A tyrosine sits at a crossroads on the DUF4384 domain-containing protein from Moorena. Its backbone pairs with one strand of a 73-residue minibinder, while one of the binder's helices rests against it. A second binder strand runs along another strand of the target. All structures and binding outcomes described here come from computation, not measurement.

Target sequence, possibly a single domain of the protein: MVVPPGKKDEPPVIGLNIPYYMHVELDCDQQHLLLLNRGLDTNYVVCPSQAFAPVNRLKDKKILMPQSGAMCEEIKFDTVGQEEFLAIVLDDSLDLPWLTPNEEEPAPIWNPERLKELWTRLGEDSNNWQAFYRSFQVVEAFA

Starting binder: NLHVSEPVEAYPMTKEEYLKFRKENADEDDDDDDDLDAEFNKVAKLMKKSKSGGKLIIFFFASSEAALYLLSQ

A model of the two together, with the target as the first chain:
């Protein structure tokens, strides 16, 4: 892995079982967020989702999750290890059924089939987008 | 202090970089269709090498800090 110059070599850390809000802020023209999490046990769509972010449109180039209308009140990590995030910001939201917030699948999972479908749609020329990747290390917290 | 994580920049990838990657890998044998992580890993590895694109910052703050954050909005 290559760490950008001027940044710390240490991985960013977050605490085990701490109830968090997640802040994402960007300097891009795209106004819609797709946020995927690769966890140790399960791979979730964080945004858009009924669980965390029913509205995926950015306000003032930022988003705070969970949103006030979301089913969950916090984001919490219950396993020590690496948590990864892939953020895709787009001019237009994707028209994939599993990316429409609903109560039947409040935190949609993604799997190889869904990821392949996503990349196929992202390869189409009609939508401008950028992607961003970052991992965090979940560590034991002593309260 | 684990109540507010250090704000960090994510590694970017432009659509152009992705399309180039996809074109260069179009003829690869994809026998690992059932591998949940294979495509994700390939893209993440590409993104760690990228030096172009926009800026995205991520941080977490504990819900016990939420009042201070909401007042600053």
């Amino acid at each position: 892995m290559v760490v950008p110059p001027g940044k710390k070599d240490e991985p960013p850390v977050i605490g085990l079982n701490i109830p968090y809000y997640m802040h994402v802020e960007l300097d891009c023209d795209q106004q819609h967020l797709l946020l995927l999490n690769r966890g140790l046990d399960t791979n979730y769509v964080v945004c858009p989702s009924q669980a965390f972010a029913p509205v995926n449109r950015l306000k003032d180039k930022k988003i705070l999750m969970p949103q006030s209308g979301a089913m969950c009140e916090e984001i919490k990590f219950d396993t020590v290890g690496q948590e990864e995030f892939l953020a895709i910001v787009l001019d237009d939201s994707l028209d994939l059924p599993w990316l429409t917030p609903n109560e039947e699948e409040p935190a949609p999972i993604w799997n190889p089939e869904r990821l392949k479908e996503l990349w196929t749609r992202l390869g189409e020329d009609s939508n401008n987008w950028q992607a961003f990747y970052r991992s965090f290390q979940v560590v034991e917290a002593f309260a | 202090n684990l109540h507010v994580s250090e704000p960090v920049e994510a590694y970017p990838m432009t659509k152009e970089e992705y399309l180039k990657f996809r074109k260069e890998n179009a003829d690869e044998d994809d026998d690992d269709d059932d591998d949940l992580d294979a495509e994700f890993n390939k893209v993440a590895k590409l993104m760690k090498k990228s030096k172009s694109g926009g800026k995205l910052i991520i941080f977490f703050f504990a819900s016990s800090e939420a009042a201070l954050y909401l007042l600053s909005q």

The first step, p.Phe40Trp, is predicted to strengthen binding. On the binder's second helix, Phe40 lies against target Arg38, Glu84, Leu86, Trp110 and that tyrosine, Tyr133. Tryptophan keeps these neighbors, reaches target Leu36 and hydrogen-bonds to Glu84. A larger ring with an NH donor seems to suit this partly polar pocket, and the mutant becomes the running best.

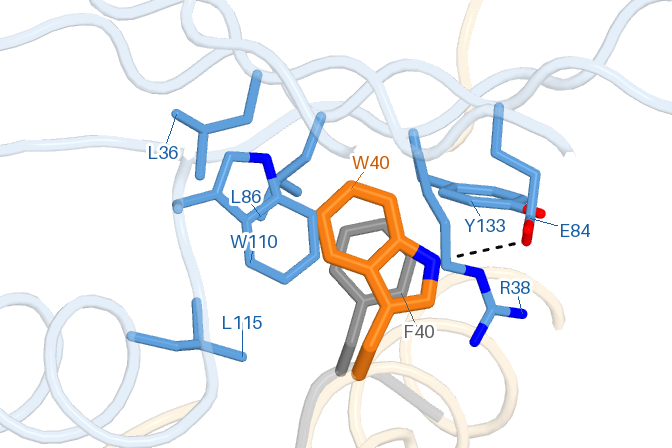
Here p.Phe40Trp is shown with the old side chain gray, the new one orange, and target residues including Arg38, Glu84 and Trp110 blue. The close-ups each come from a single predicted structure, whose polar contacts are dashed; the text follows the consensus of the predictions, so the two can differ.

Next, p.Phe60Tyr lowers predicted affinity. Phe60, on the second strand, nestles among target Ile14, Tyr20, Met22, Phe77, Phe85 and Phe136. With tyrosine the pose shifts, and the residue hydrogen-bonds to target His23 and Glu25 instead. The oily pocket probably accommodates a hydroxyl poorly, and Phe60 stays.

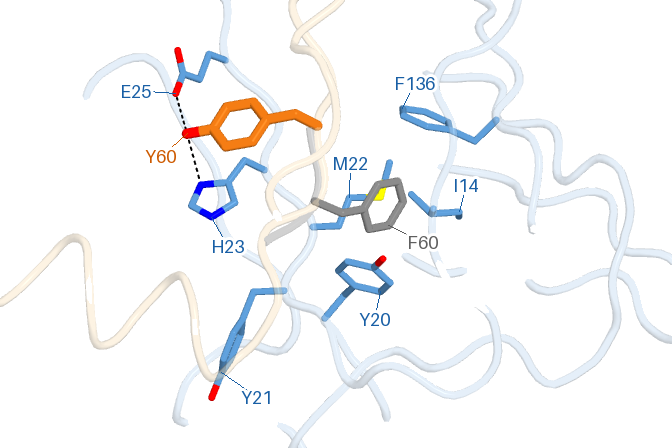
The p.Phe60Tyr site, with target Ile14, Met22, His23, Glu25 and Phe136.

Combining p.Ile58Thr, p.Phe60Tyr and p.Ala67Tyr is strongly disfavored by the calculation. Tyr67, on the third helix, gains contacts with target Tyr21 and Leu64, but positions 58 and 60 both lose their hydrophobic packing. Their backbones now pair with target Glu25 and His23, formerly the partners of binder residues 57 and 59, suggesting that the strand has slipped by one residue.

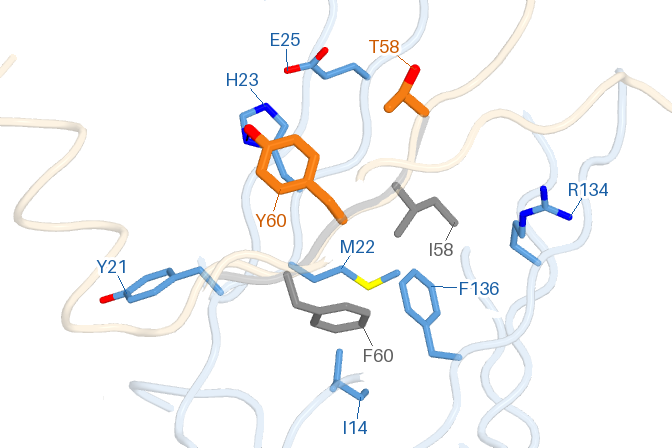
Mutations p.Phe60Tyr and p.Ile58Thr beside target Met22, His23, Glu25 and Phe136.

With p.Val43Ile, p.Ala62Thr and p.Ser64Lys, predicted binding is essentially unchanged. Ile43 meets target Trp119 as valine does, while Thr62 and Lys64 settle against target Tyr20 and Tyr21. Binder Leu2 loses contacts, and the set is not kept.

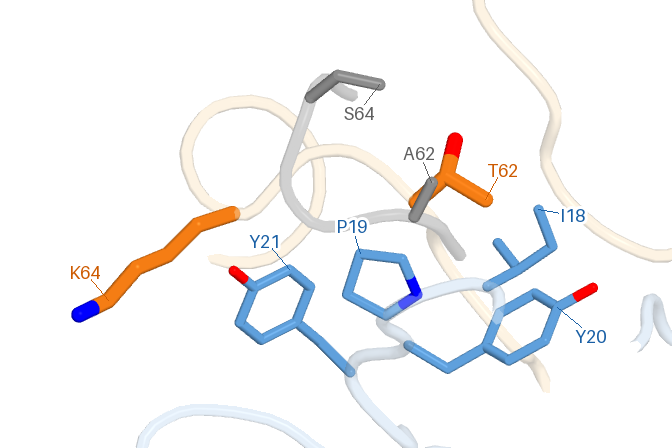
Mutations p.Ala62Thr and p.Ser64Lys near target Ile18, Pro19, Tyr20 and Tyr21.

On its own, p.Ile58Thr is predicted to weaken binding greatly. Isoleucine lies against target Met22 and Phe136; threonine gives up both and again pairs its backbone with Glu25. Both side chains are branched and suit strands, so the likely problem is trading hydrophobic surface for a hydroxyl.

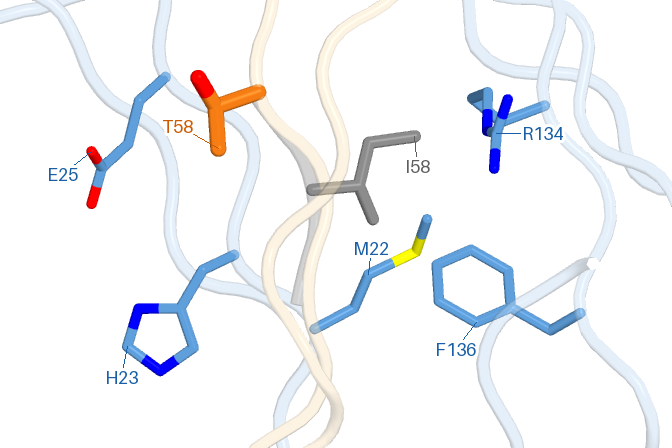
The p.Ile58Thr site, with target Met22, His23, Glu25, Arg134 and Phe136.

The next step brings p.Ser5Thr, p.Glu39Leu and p.Met47Ile, and predicted affinity increases. On the second helix, Glu39 only grazes target Trp119, whereas Leu39 rests on Leu115 and Lys116. Ile47 keeps target Phe132 and Tyr133 but loses Leu86 and Ala131, and loop position 5 remains peripheral. Leucine's nonpolar packing is a plausible contributor, though no mutation is isolated. All three join the running best.

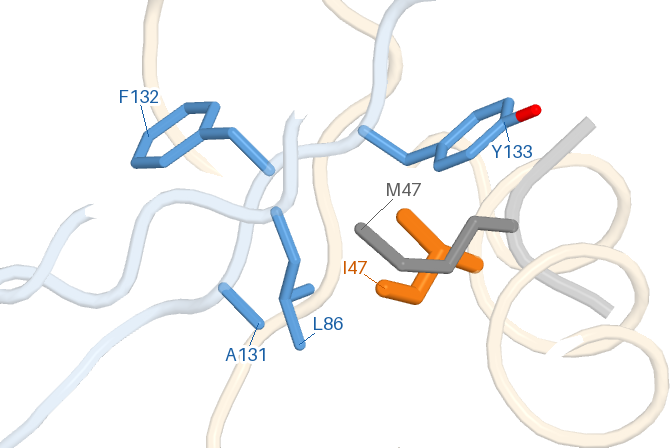
Mutation p.Met47Ile among target Leu86, Ala131, Phe132 and Tyr133.

Tried alone, p.Ala62Thr leaves predicted affinity about level. At the end of the second strand, threonine turns a glancing touch on target Tyr20 into steady packing. That apparently adds little, and alanine is retained.

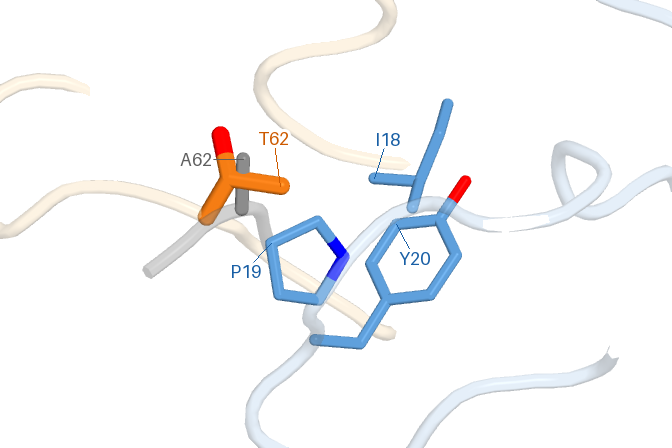
Mutation p.Ala62Thr beside target Ile18, Pro19 and Tyr20.

Together, p.Ala10Trp, p.Tyr11Met and p.Phe60Val sharply reduce predicted binding. Trp10 reaches beyond target Phe132 to Ala87, Tyr133 and Arg134, but Met11 loses the first strand's backbone pairing with Tyr133. Val60 also forfeits phenylalanine's pocket contacts. Either loss could matter, and this step cannot separate them.

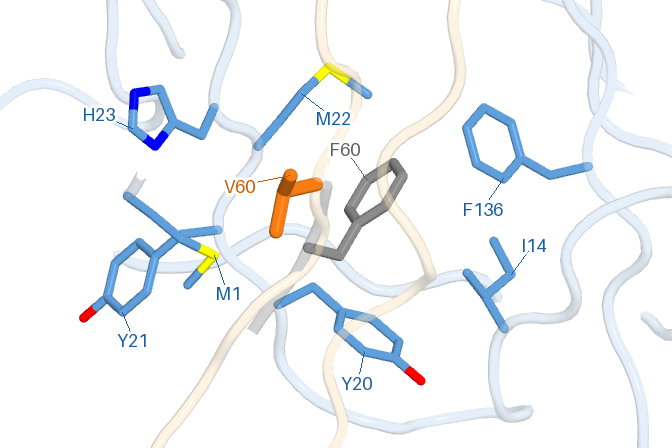
The p.Phe60Val site, with target Ile14, Tyr20, Met22, His23 and Phe136.

The charge reversal p.Lys48Glu makes little difference to predicted binding. Either side chain leans from the second helix onto target Tyr133, so charge seems unimportant here. Binder Tyr11 loses contacts while Pro12 and Met13 gain some, and the running best keeps lysine.

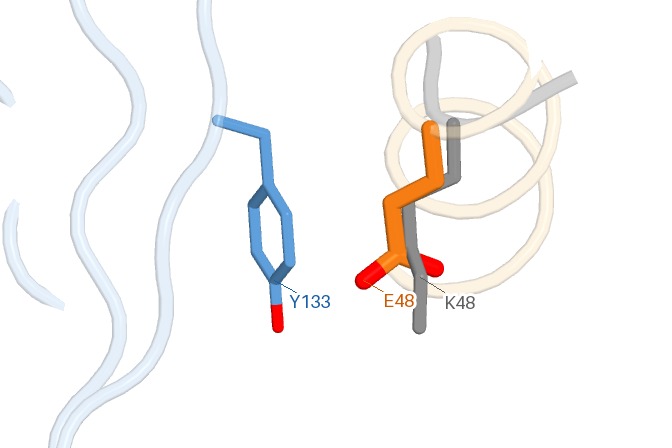
Mutation p.Lys48Glu next to target Tyr133.

Repeated on the current running best, p.Phe60Tyr is again disfavored by the calculation. The ring once more leaves its hydrophobic pocket, and the residue hydrogen-bonds to target His23 and Glu25. Those bonds appear to be poor compensation for the lost burial.

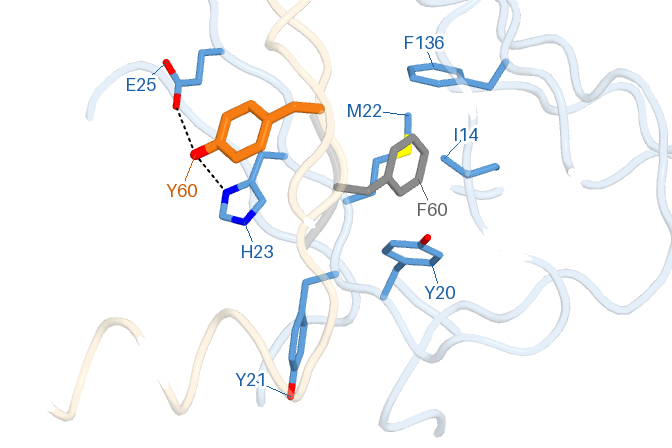
Mutation p.Phe60Tyr amid target Tyr20, Met22, His23, Glu25 and Phe136.

With p.Met13Leu, p.Trp40Phe and p.Leu56Ala, predicted affinity is much lower. Leu13 keeps its backbone bond to target Ala131 but loses Trp119. Phe40 gives up target Leu36, Leu115 and the Glu84 hydrogen bond, and Ala56 no longer reaches target Val24. The first step suggests that reverting position 40 explains part of the drop.

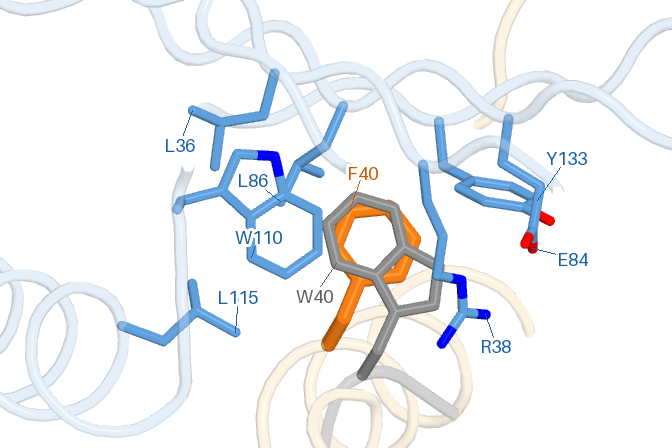
The p.Trp40Phe site, with target Leu36, Glu84, Trp110, Leu115 and Tyr133.

After p.Phe59Val, predicted binding is about the same. Valine preserves the backbone pairing with target His23, and binder Phe61 takes up packing against that histidine. Position 59 seems to contribute mainly through its backbone. The mutation is not carried forward.

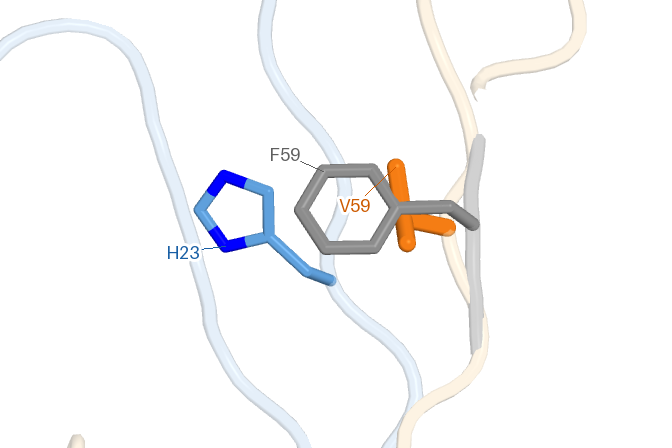
Mutation p.Phe59Val alongside target His23.

The trio p.Glu9Arg, p.Asn41Gly and p.Gly53Asp is predicted to weaken binding. Loop position 9 loses a backbone hydrogen bond to target Arg134, and Gly41 loses asparagine's bond to target Arg38; glycine may also destabilize the helix. Asp53 finds no steady partner, while its binder neighbors lose bonds to target Gln130 and Asp27. Any of these could contribute.

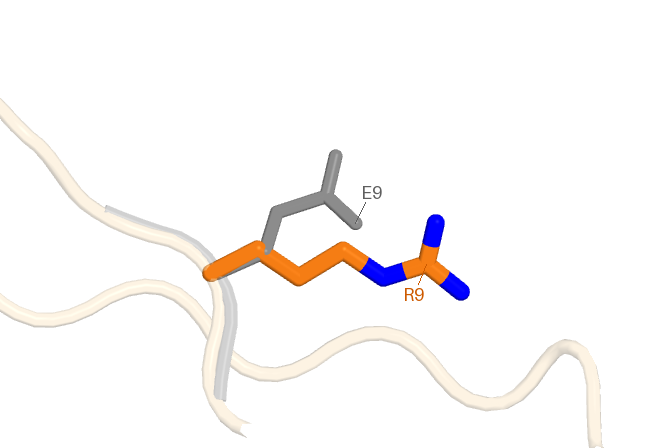
Mutation p.Glu9Arg, with no target residue near enough to draw.

When p.Ala44Tyr, p.Ile58Tyr and p.Phe60Asn arrive together, predicted affinity decreases steeply. Tyr44 touches target Tyr133, just as alanine does. Tyr58 trades target Met22 and Phe136 for His23 and Glu25, and Asn60 makes only a backbone bond to His23. This looks like the same strand slip, again with more polar residues at normally buried positions.

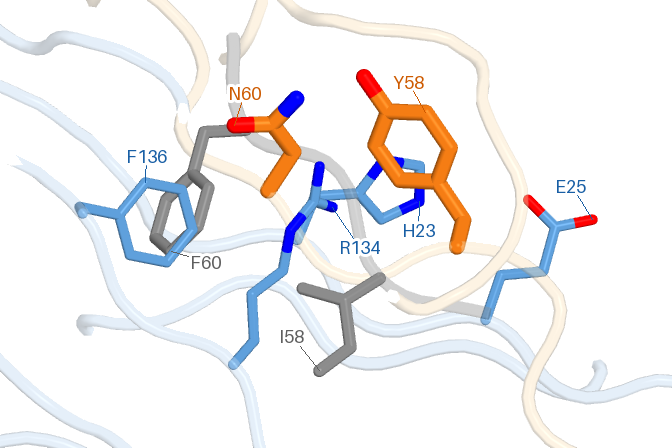
Mutations p.Phe60Asn and p.Ile58Tyr, with the old binder overlaid on the new pose, near target His23, Glu25, Arg134 and Phe136.

The calculation neither clearly favors nor disfavors p.Leu56Met. On the second strand, methionine retains target Val24, Leu26 and Phe132 and adds Ala87, although binder Ala10 and Tyr11 lose contacts. The patch seems to accept either sizeable hydrophobic residue, and leucine stays.

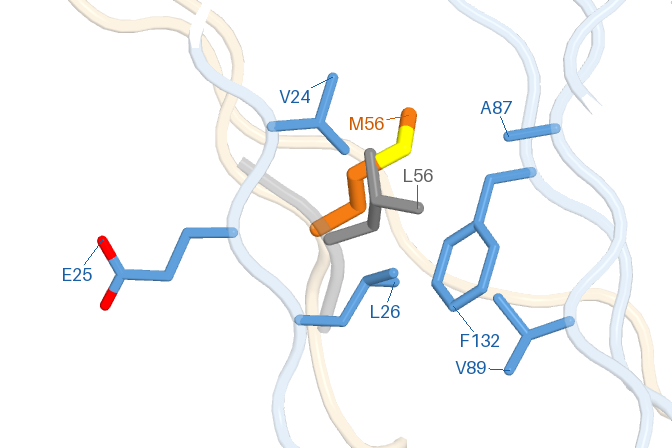
Mutation p.Leu56Met among target Val24, Leu26, Ala87 and Phe132.

With p.Asp37Trp, p.Leu39Val and p.Ile47Val, all on the second helix, predicted binding is reduced. Trp37 touches target Asn43 and Trp110 but sacrifices aspartate's salt bridge to Arg38. Val39 keeps target Leu115 and loses Lys116, while Val47 retains its partners. The missing charge pair and thinner packing are both plausible causes.

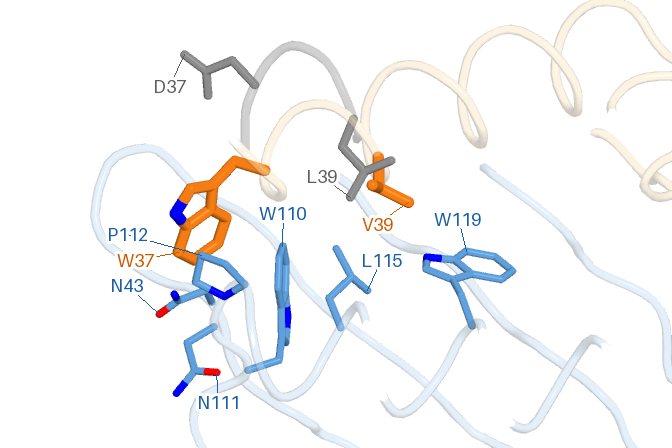
Mutations p.Asp37Trp and p.Leu39Val, with the old binder overlaid on the new pose, near target Asn43, Trp110 and Leu115.

The best design overall carries p.Ser5Thr, p.Glu39Leu, p.Phe40Trp and p.Met47Ile. Its predicted affinity is much higher than the starting binder's, and its interface is modelled with confidence.

Final binder: NLHVTEPVEAYPMTKEEYLKFRKENADEDDDDDDDLDALWNKVAKLIKKSKSGGKLIIFFFASSEAALYLLSQ

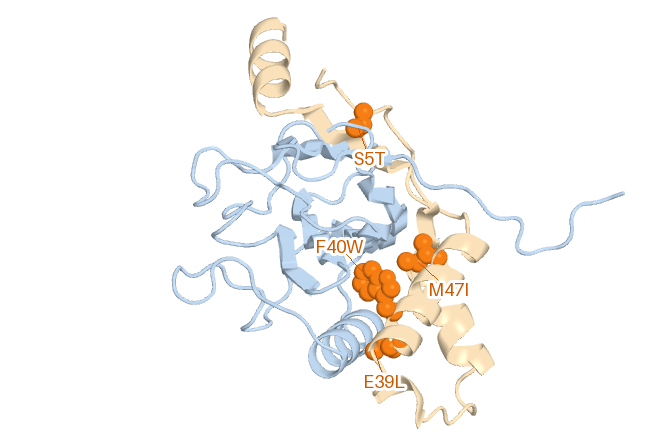
The whole final complex, with the target pale blue, the binder pale orange and the side chains that differ from the start as orange spheres.

The predictions favor a binder that pairs backbones with the target in two places: binder residues 11 and 13 with target Tyr133 and Ala131, and binder residues 55 to 61 with the target stretch from Asp27 back to Tyr21. That second strand needs nonpolar anchors: phenylalanine at 60, isoleucine at 58, and leucine or methionine at 56.

On the second helix, the calculation prefers tryptophan at 40, where it both fills a pocket and bonds to target Glu84. Leu39 and Ile47 are favored as part of a set with Thr5. Asp37 and Asn41 look worth keeping as polar partners for target Arg38, though that evidence also comes from combined mutations.

The swaps tried at binder positions 48, 59 and 62 are tolerated without predicted gain. What the predictions most consistently disfavor is disturbing positions 58 and 60, where even a conservative change that introduces a hydroxyl appears to pull the strand out of register.